Researcher: The target is an ArsR family transcriptional regulator from Burkholderiales: MDKVFEALASTPRRKILAYLSETELSAGDIATRFDMTKPSLSKHLKILETAGLVKAEKRGQFVFYSLQRDSLANTLTSFVQQVCPVSTKLRKESKAIASKRS

The starting antibody Fv, numbered sequentially along each chain, is: VH: EVQLVESGGGLVKPGGSLRLSCAASGFTLGDGHMHWVRQTPEKRLEWVATISITGKKIYFPDSVKGRFTISRDNAKNSLYLQMNSLRAEDTAVYYCAREGYNPDNGEWAAMGVWGQGTTVTVSS VL: DIVMTQTPLSLSVTPGQPASISCKSSQRLVDSDGFTYLNWYLQKPGQSPQLLIYYESDRFSGVPDRFSGSGSGTDFTLKISRVEAEDVGVYYCMQHRVHPITFGGGTKVEIK

Co-folded model of the target and the binder:
Amino acid sequence: MDKVFEALASTPRRKILAYLSETELSAGDIATRFDMTKPSLSKHLKILETAGLVKAEKRGQFVFYSLQRDSLANTLTSFVQQVCPVSTKLRKESKAIASKRS
Amino acid sequence: EVQLVESGGGLVKPGGSLRLSCAASGFTLGDGHMHWVRQTPEKRLEWVATISITGKKIYFPDSVKGRFTISRDNAKNSLYLQMNSLRAEDTAVYYCAREGYNPDNGEWAAMGVWGQGTTVTVSS
Amino acid sequence: DIVMTQTPLSLSVTPGQPASISCKSSQRLVDSDGFTYLNWYLQKPGQSPQLLIYYESDRFSGVPDRFSGSGSGTDFTLKISRVEAEDVGVYYCMQHRVHPITFGGGTKVEIK
């Protein structure tokens, strides 16, 4: 549980979670959206994965990340994002991407 | 297999200009922060410029600030360095470099992929 | 600017023996995220630099496990446990915690 709170204590990590809220994304998609170095993003994604908030799936030479929706930690994350204004725009963007893919 | 190939080097007089290009081939293109690094005749490595994935963040050391500009075209998988007001001390081999992927653990490393270099000589 | 100082300037090593290269930074390379922004590169004769170690101690893909990195804030070491003929070249450390990104002056490793 301490790992979940440490993971949520970071603005970049909360933004990543919000951007994953409605669709899976590759590391490249996330890095481009936030104009983030890939090394920095890799470390954030590892922290989120270790906390049980995201999962990674390797597909060929790409790794896709999605929310770990069936965990209690993910329920707490959803609550934090609903009350955090920084997340709203990113959740809308995630939903738009998901709609175009379906 | 990512390959970076620089071009545009040559001999130029002081005060002249050159435009370097870096073409990426074989893959995940436009995907990472990119850099120019030069190696002087004394074999010292000097960072010259950085451009972010989107092109919105651009950085230079003071030695070239105001004289060099950097740009990228992600659709063409190309990176550019415009060098103006060249000086003798700009003589070097110029490398482009990109973030490198480590498939062993899924991590990325700064300047993990380097090109072959292009030589710029500034001389009277 | 963070100054990176490498020692020795050159190193002559009997094949199969260990080698150790030091890099010292004028400021700490550990950032608030807990990571150390220090890479090691090898430039073999006639080639461009290639990445060996990133984040102080992580080996890049394809790098043999005889290479290892360690350090403490401002003092960093690259070790080669058993030097082979293919390890000849110039080794550079690099910091990328802050701009300007800076490199060490290089350490030439030769076989004697």

Where does it sit?

Modeller: On a target loop, Asp35 to Thr37, and the flanking helices, which present Ala31 and Thr32 on one side and Lys38, Pro39 and Lys43 on the other. The heavy chain covers the loop, while the light chain reaches Pro39 and Lys43. Antibody residues always carry the label heavy or light; all others are the target's. Every structure and binding effect here is computed, not measured.

Researcher: What does heavy I53P do in CDR-H2?

Modeller: Predicted binding is essentially unchanged, so the start remains the parent, our running best. Proline gives up isoleucine's packing against Ala31 and Thr32 and its backbone hydrogen bond to Asp35. The pose shifts and neighbouring contacts go too, but a new salt bridge from heavy Lys57 to Asp35 may compensate.

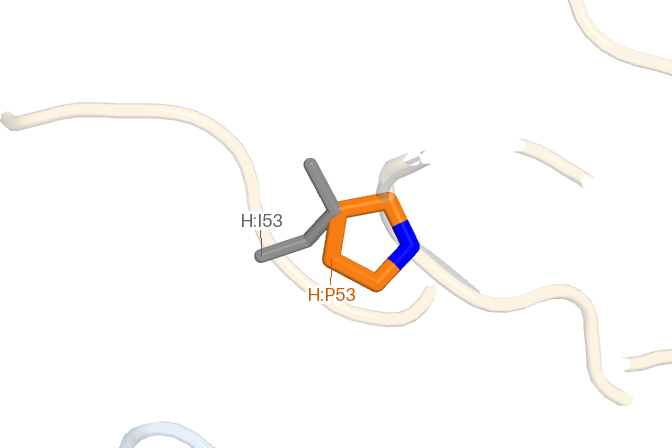
Heavy I53P, with the old binder laid onto the new pose, shows the old side chain gray and the new orange; target residues, otherwise blue, are too distant to draw. The close-ups each come from a single predicted structure, whose polar contacts are dashed; the text counts only contacts that most of the models share.

Researcher: And heavy H33S/I53Q, across CDR-H1 and CDR-H2?

Modeller: That variant comes out behind in the prediction. In the parent, heavy His33 rests against Met36 and Thr37, and heavy Ile53 against Ala31 and Thr32. Polar replacements may loosen that packing, but no reliable pose emerges to show it.

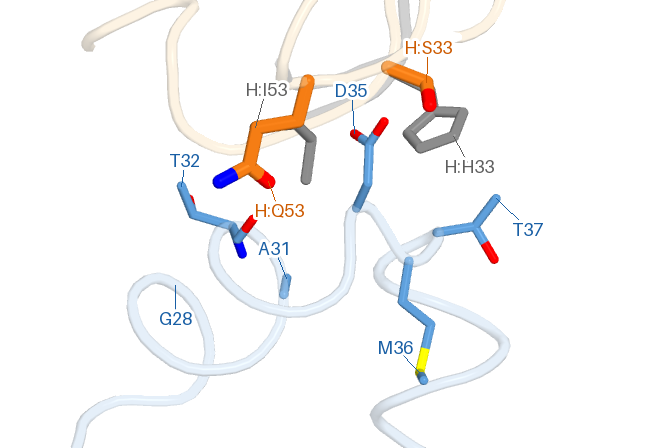
Heavy H33S/I53Q is laid onto the parent's pose beside target Ala31, Thr32, Met36 and Thr37.

Researcher: What about light Y55M in CDR-L2?

Modeller: Predicted binding is improved, and this becomes the parent. Tyrosine hydrogen-bonds to the Pro39 backbone and lies against Lys43; methionine loses the bond but packs against both. Its flexible, nonpolar chain may fit their hydrocarbon surfaces better. Heavy Glu107 also gains contact with Ser42 and Lys43, and light Phe35 with His44.

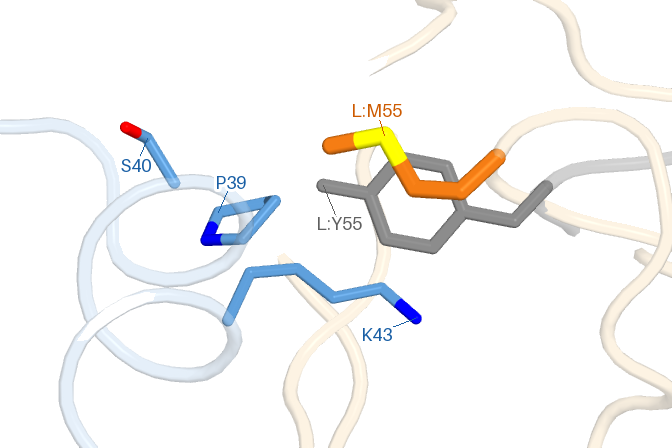
Light Y55M is shown with target Pro39, Ser40 and Lys43.

Researcher: Light D58G, in the same loop?

Modeller: The calculation disfavors it. Glycine cannot keep aspartate's salt bridge to Lys43, and heavy Glu107 loses its own bridge there. However, light Asp33 and light Tyr37 pick up that lysine, so lost contacts alone don't explain the result. Glycine may also make the loop floppier.

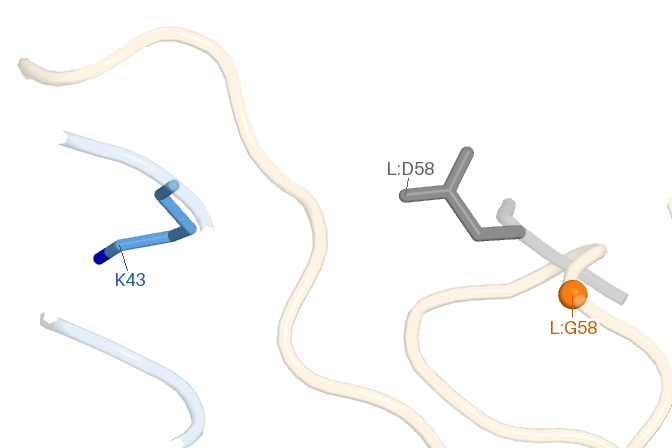
Light D58G is shown with target Lys43.

Researcher: How does heavy A109S fare in CDR-H3?

Modeller: Predicted binding is weaker. Alanine and serine both only graze Pro39, and heavy Glu107 gains contact with Lys46, so the contacts offer no clear reason.

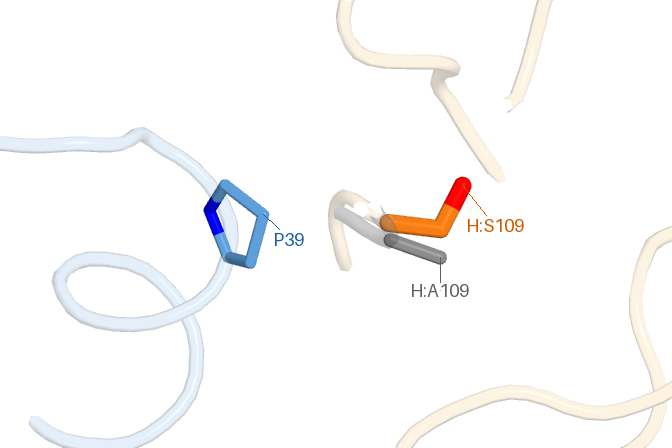
Heavy A109S appears beside target Pro39.

Researcher: And heavy S52R/E107Y, in CDR-H2 and CDR-H3?

Modeller: Predicted binding is sharply reduced, with no dependable pose. In the parent, heavy Ser52 hydrogen-bonds to Asp35 and heavy Glu107 pairs with Lys43. Arginine may crowd the first site, and tyrosine removes a complementary charge from the second, but their effects can't be separated.

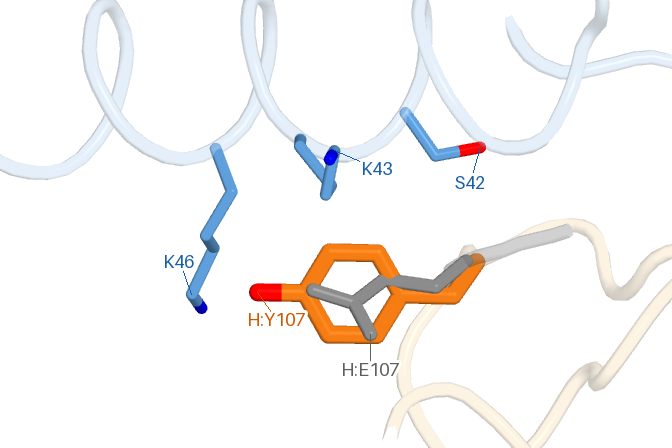
Heavy E107Y is shown with target Ser42, Lys43 and Lys46.

Researcher: What happens with heavy D31N/H33Y in CDR-H1?

Modeller: It comes out about level in the prediction, and the parent stays. Asparagine keeps aspartate's backbone hydrogen bond to Lys38, which needs no charge. Tyrosine extends histidine's Thr37 contact to Asp35 and Met36 and bonds to the Asp35 backbone, while light Phe35 loses His44. Extra contacts need not bring an advantage.

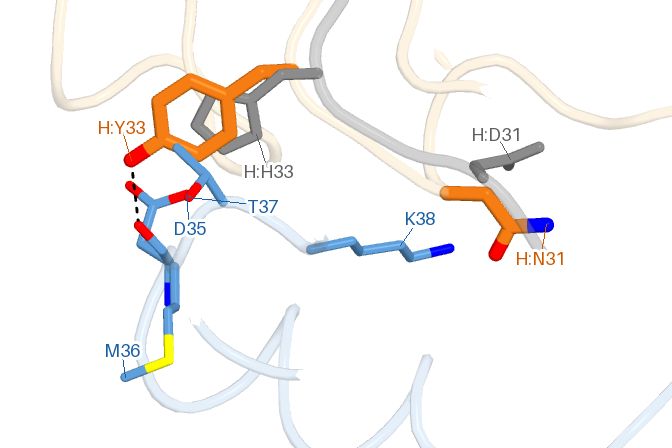
Heavy D31N/H33Y appears with target Asp35 through Lys38.

Researcher: Heavy E99M/light D58E, in CDR-H3 and CDR-L2?

Modeller: The pair is computed to be highly unfavorable. In the parent, heavy Glu99 lies against Pro39 and light Asp58 bridges to Lys43. Removing an acid near Lys38 or lengthening the other could be responsible, but the variant's pose is too uncertain to tell.

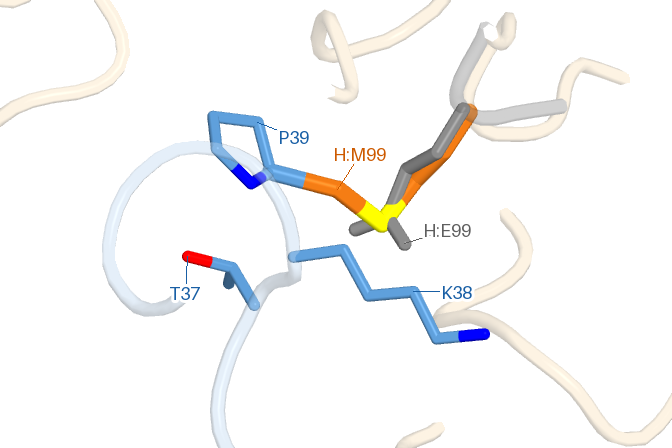
Heavy E99M is shown with target Thr37, Lys38 and Pro39.

Researcher: What about heavy G32Y/light D33E, in each chain's first CDR?

Modeller: Predicted binding is much stronger, making this the parent. Glycine has no lasting contact, whereas tyrosine lies against Lys38. Light Asp33 only brushes Ser40 and His44; glutamate, one carbon longer, forms a salt bridge with Arg13, hydrogen-bonds to Ser10 and packs against His44. Added reach plausibly helps, though neither change is tested alone.

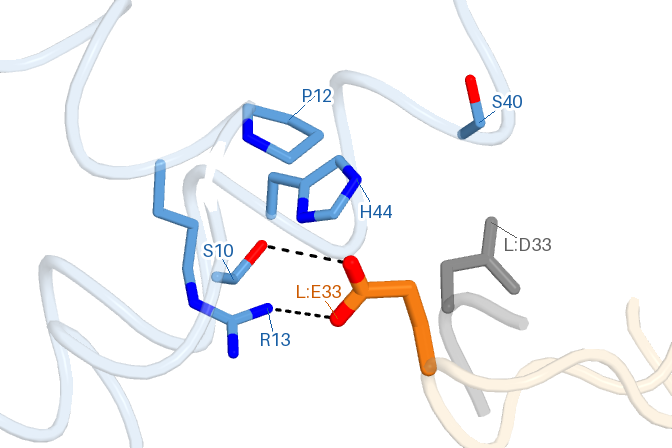
Light D33E appears with target Ser10, Arg13, Ser40 and His44.

Researcher: And heavy H33A?

Modeller: Predicted binding is about the same, so histidine stays. Alanine loses the packing against Met36 and Thr37, and heavy Ile53 loses its backbone bond to Asp35, suggesting these contacts contribute little.

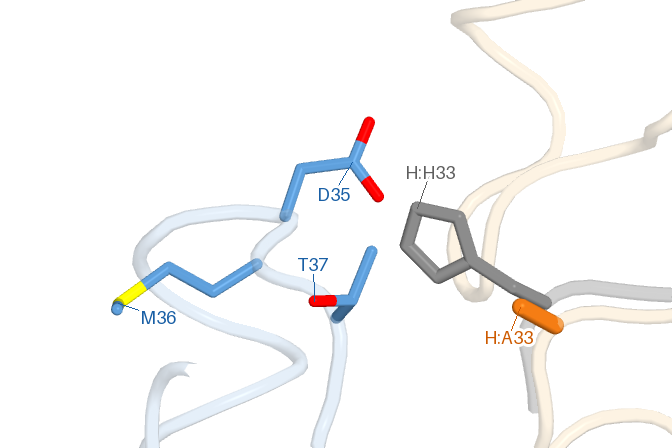
Heavy H33A is shown with target Asp35, Met36 and Thr37.

Researcher: What does heavy I53K do?

Modeller: It falls far behind in the prediction. Lysine keeps the Ala31 and Thr32 packing and trades the Asp35 backbone bond for a hydrogen bond to Thr32, but puts positive charge near Lys38. Since proline is tolerated here in an earlier parent, repulsion seems likelier than the lost bond to be the cause.

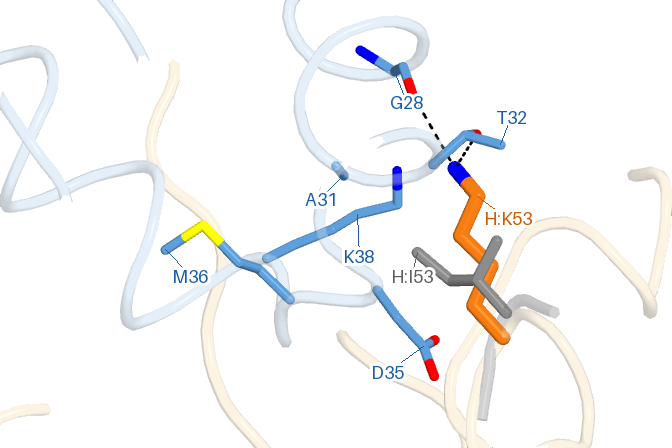
Heavy I53K appears with target Ala31, Thr32, Asp35 and Lys38.

Researcher: Heavy G106Q, in CDR-H3?

Modeller: The calculation is roughly neutral, and the change isn't kept. Glycine skims Ser42 and Tyr65, while glutamine reaches the strand residues Lys58 and Val63. The cost of ordering a flexible side chain may cancel that gain.

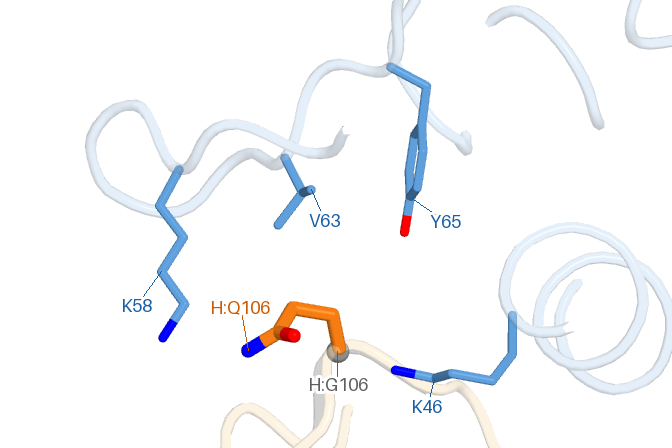
Heavy G106Q is shown with target Lys46, Lys58, Val63 and Tyr65.

Researcher: And heavy E107A/light E33D?

Modeller: The calculation strongly disfavors it and gives no trustworthy pose. Alanine cannot keep heavy Glu107's salt bridge to Lys43, and the shorter aspartate may fall short of light Glu33's partners, Arg13 and Ser10. Either loss could matter.

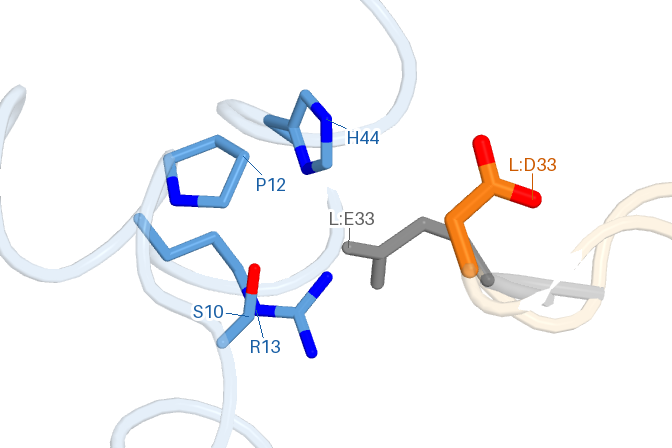
Light E33D appears with target Ser10, Pro12, Arg13 and His44.

Researcher: How about heavy A110E/light D58N, in CDR-H3 and CDR-L2?

Modeller: It comes out ahead in the prediction and becomes the parent. Glutamate, like alanine, hardly reaches Pro39, and asparagine drops the Lys43 salt bridge, so the benefit may be indirect. Heavy Glu99 gains a bridge to Lys38, heavy Glu107 switches its bridge from Lys43 to Lys46, and heavy Pro103 makes a backbone bond to Lys58, although light Glu33 loses Ser10. Neither change can take sole credit.

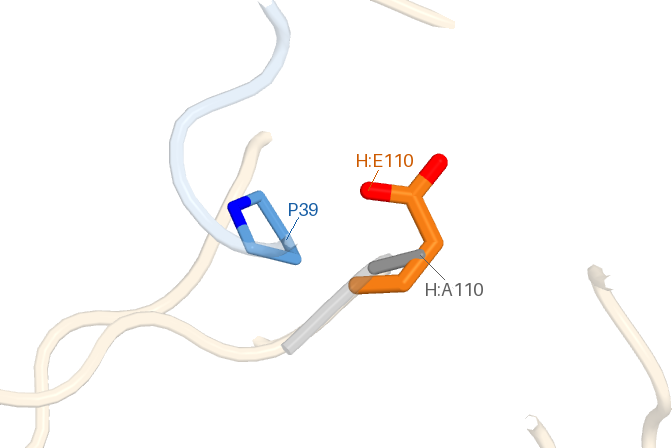
Heavy A110E is shown beside target Pro39.

Researcher: What happens with heavy H33W/I53K?

Modeller: Predicted binding is reduced. Tryptophan keeps histidine's packing and adds hydrogen bonds to Asp35 and Met36; lysine swaps isoleucine's contacts for bonds to the backbone of Ala31, Thr32 and Phe34. Meanwhile heavy Glu99 loses its Lys38 bridge, and heavy Thr54 and heavy Pro103 lose backbone bonds. Lysine is the likelier cause, given its effect alone, but tryptophan may contribute.

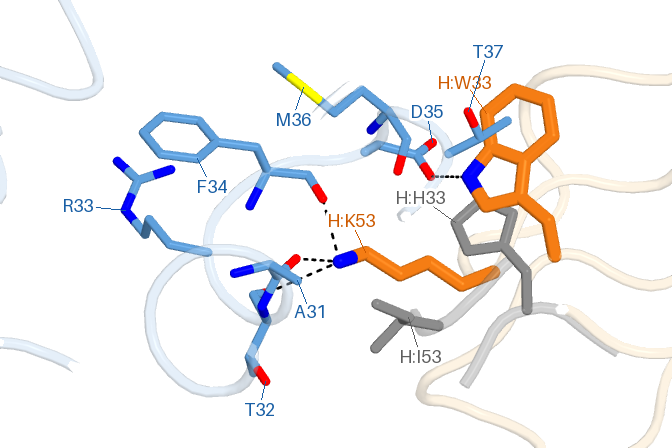
Heavy H33W/I53K appears with target Ala31 through Thr37.

Researcher: Which variant is best overall?

Modeller: The one combining heavy G32Y/A110E with light D33E/Y55M/D58N. Its interface is confidently modelled, and its predicted binding is much stronger than the start's: VH: EVQLVESGGGLVKPGGSLRLSCAASGFTLGDYHMHWVRQTPEKRLEWVATISITGKKIYFPDSVKGRFTISRDNAKNSLYLQMNSLRAEDTAVYYCAREGYNPDNGEWAEMGVWGQGTTVTVSS VL: DIVMTQTPLSLSVTPGQPASISCKSSQRLVDSEGFTYLNWYLQKPGQSPQLLIYMESNRFSGVPDRFSGSGSGTDFTLKISRVEAEDVGVYYCMQHRVHPITFGGGTKVEIK

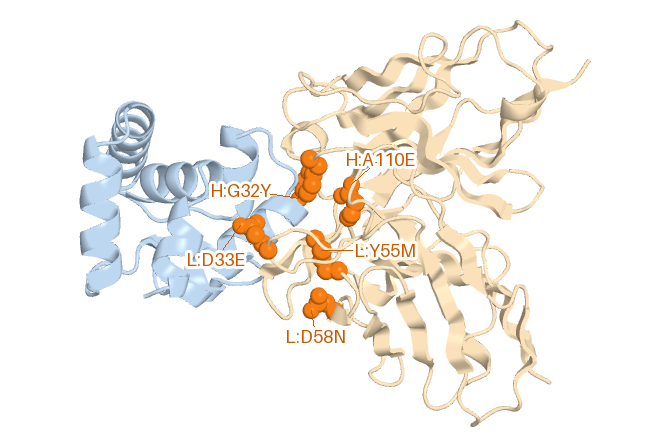
The final complex shows the target pale blue, the binder pale orange and side chains differing from the start as orange spheres.

Researcher: So what does this target want from a binder?

Modeller: The predictions favor acids that reach its basic helical surface: heavy Glu99 at Lys38, heavy Glu107 at Lys46, light Asp31 at Lys43, and light Glu33 at Arg13 and Lys43. That rests on the modelled structure and paired changes. Packing groups accompany them, with heavy Tyr32 and heavy Trp108 against Lys38 and light Phe35 against Lys43, Lys46 and Ile47. Methionine is favored over tyrosine at light 55.

At the target loop, small hydroxyl side chains at heavy 52 and 54 bond to Asp35, beside nonpolar heavy Ile53. Heavy 33 and 106 tolerate changes without predicted gain. The calculation argues against lysine at heavy 53, serine at heavy 109, glycine at light 58, and combinations that remove the acid at heavy 99 or 107.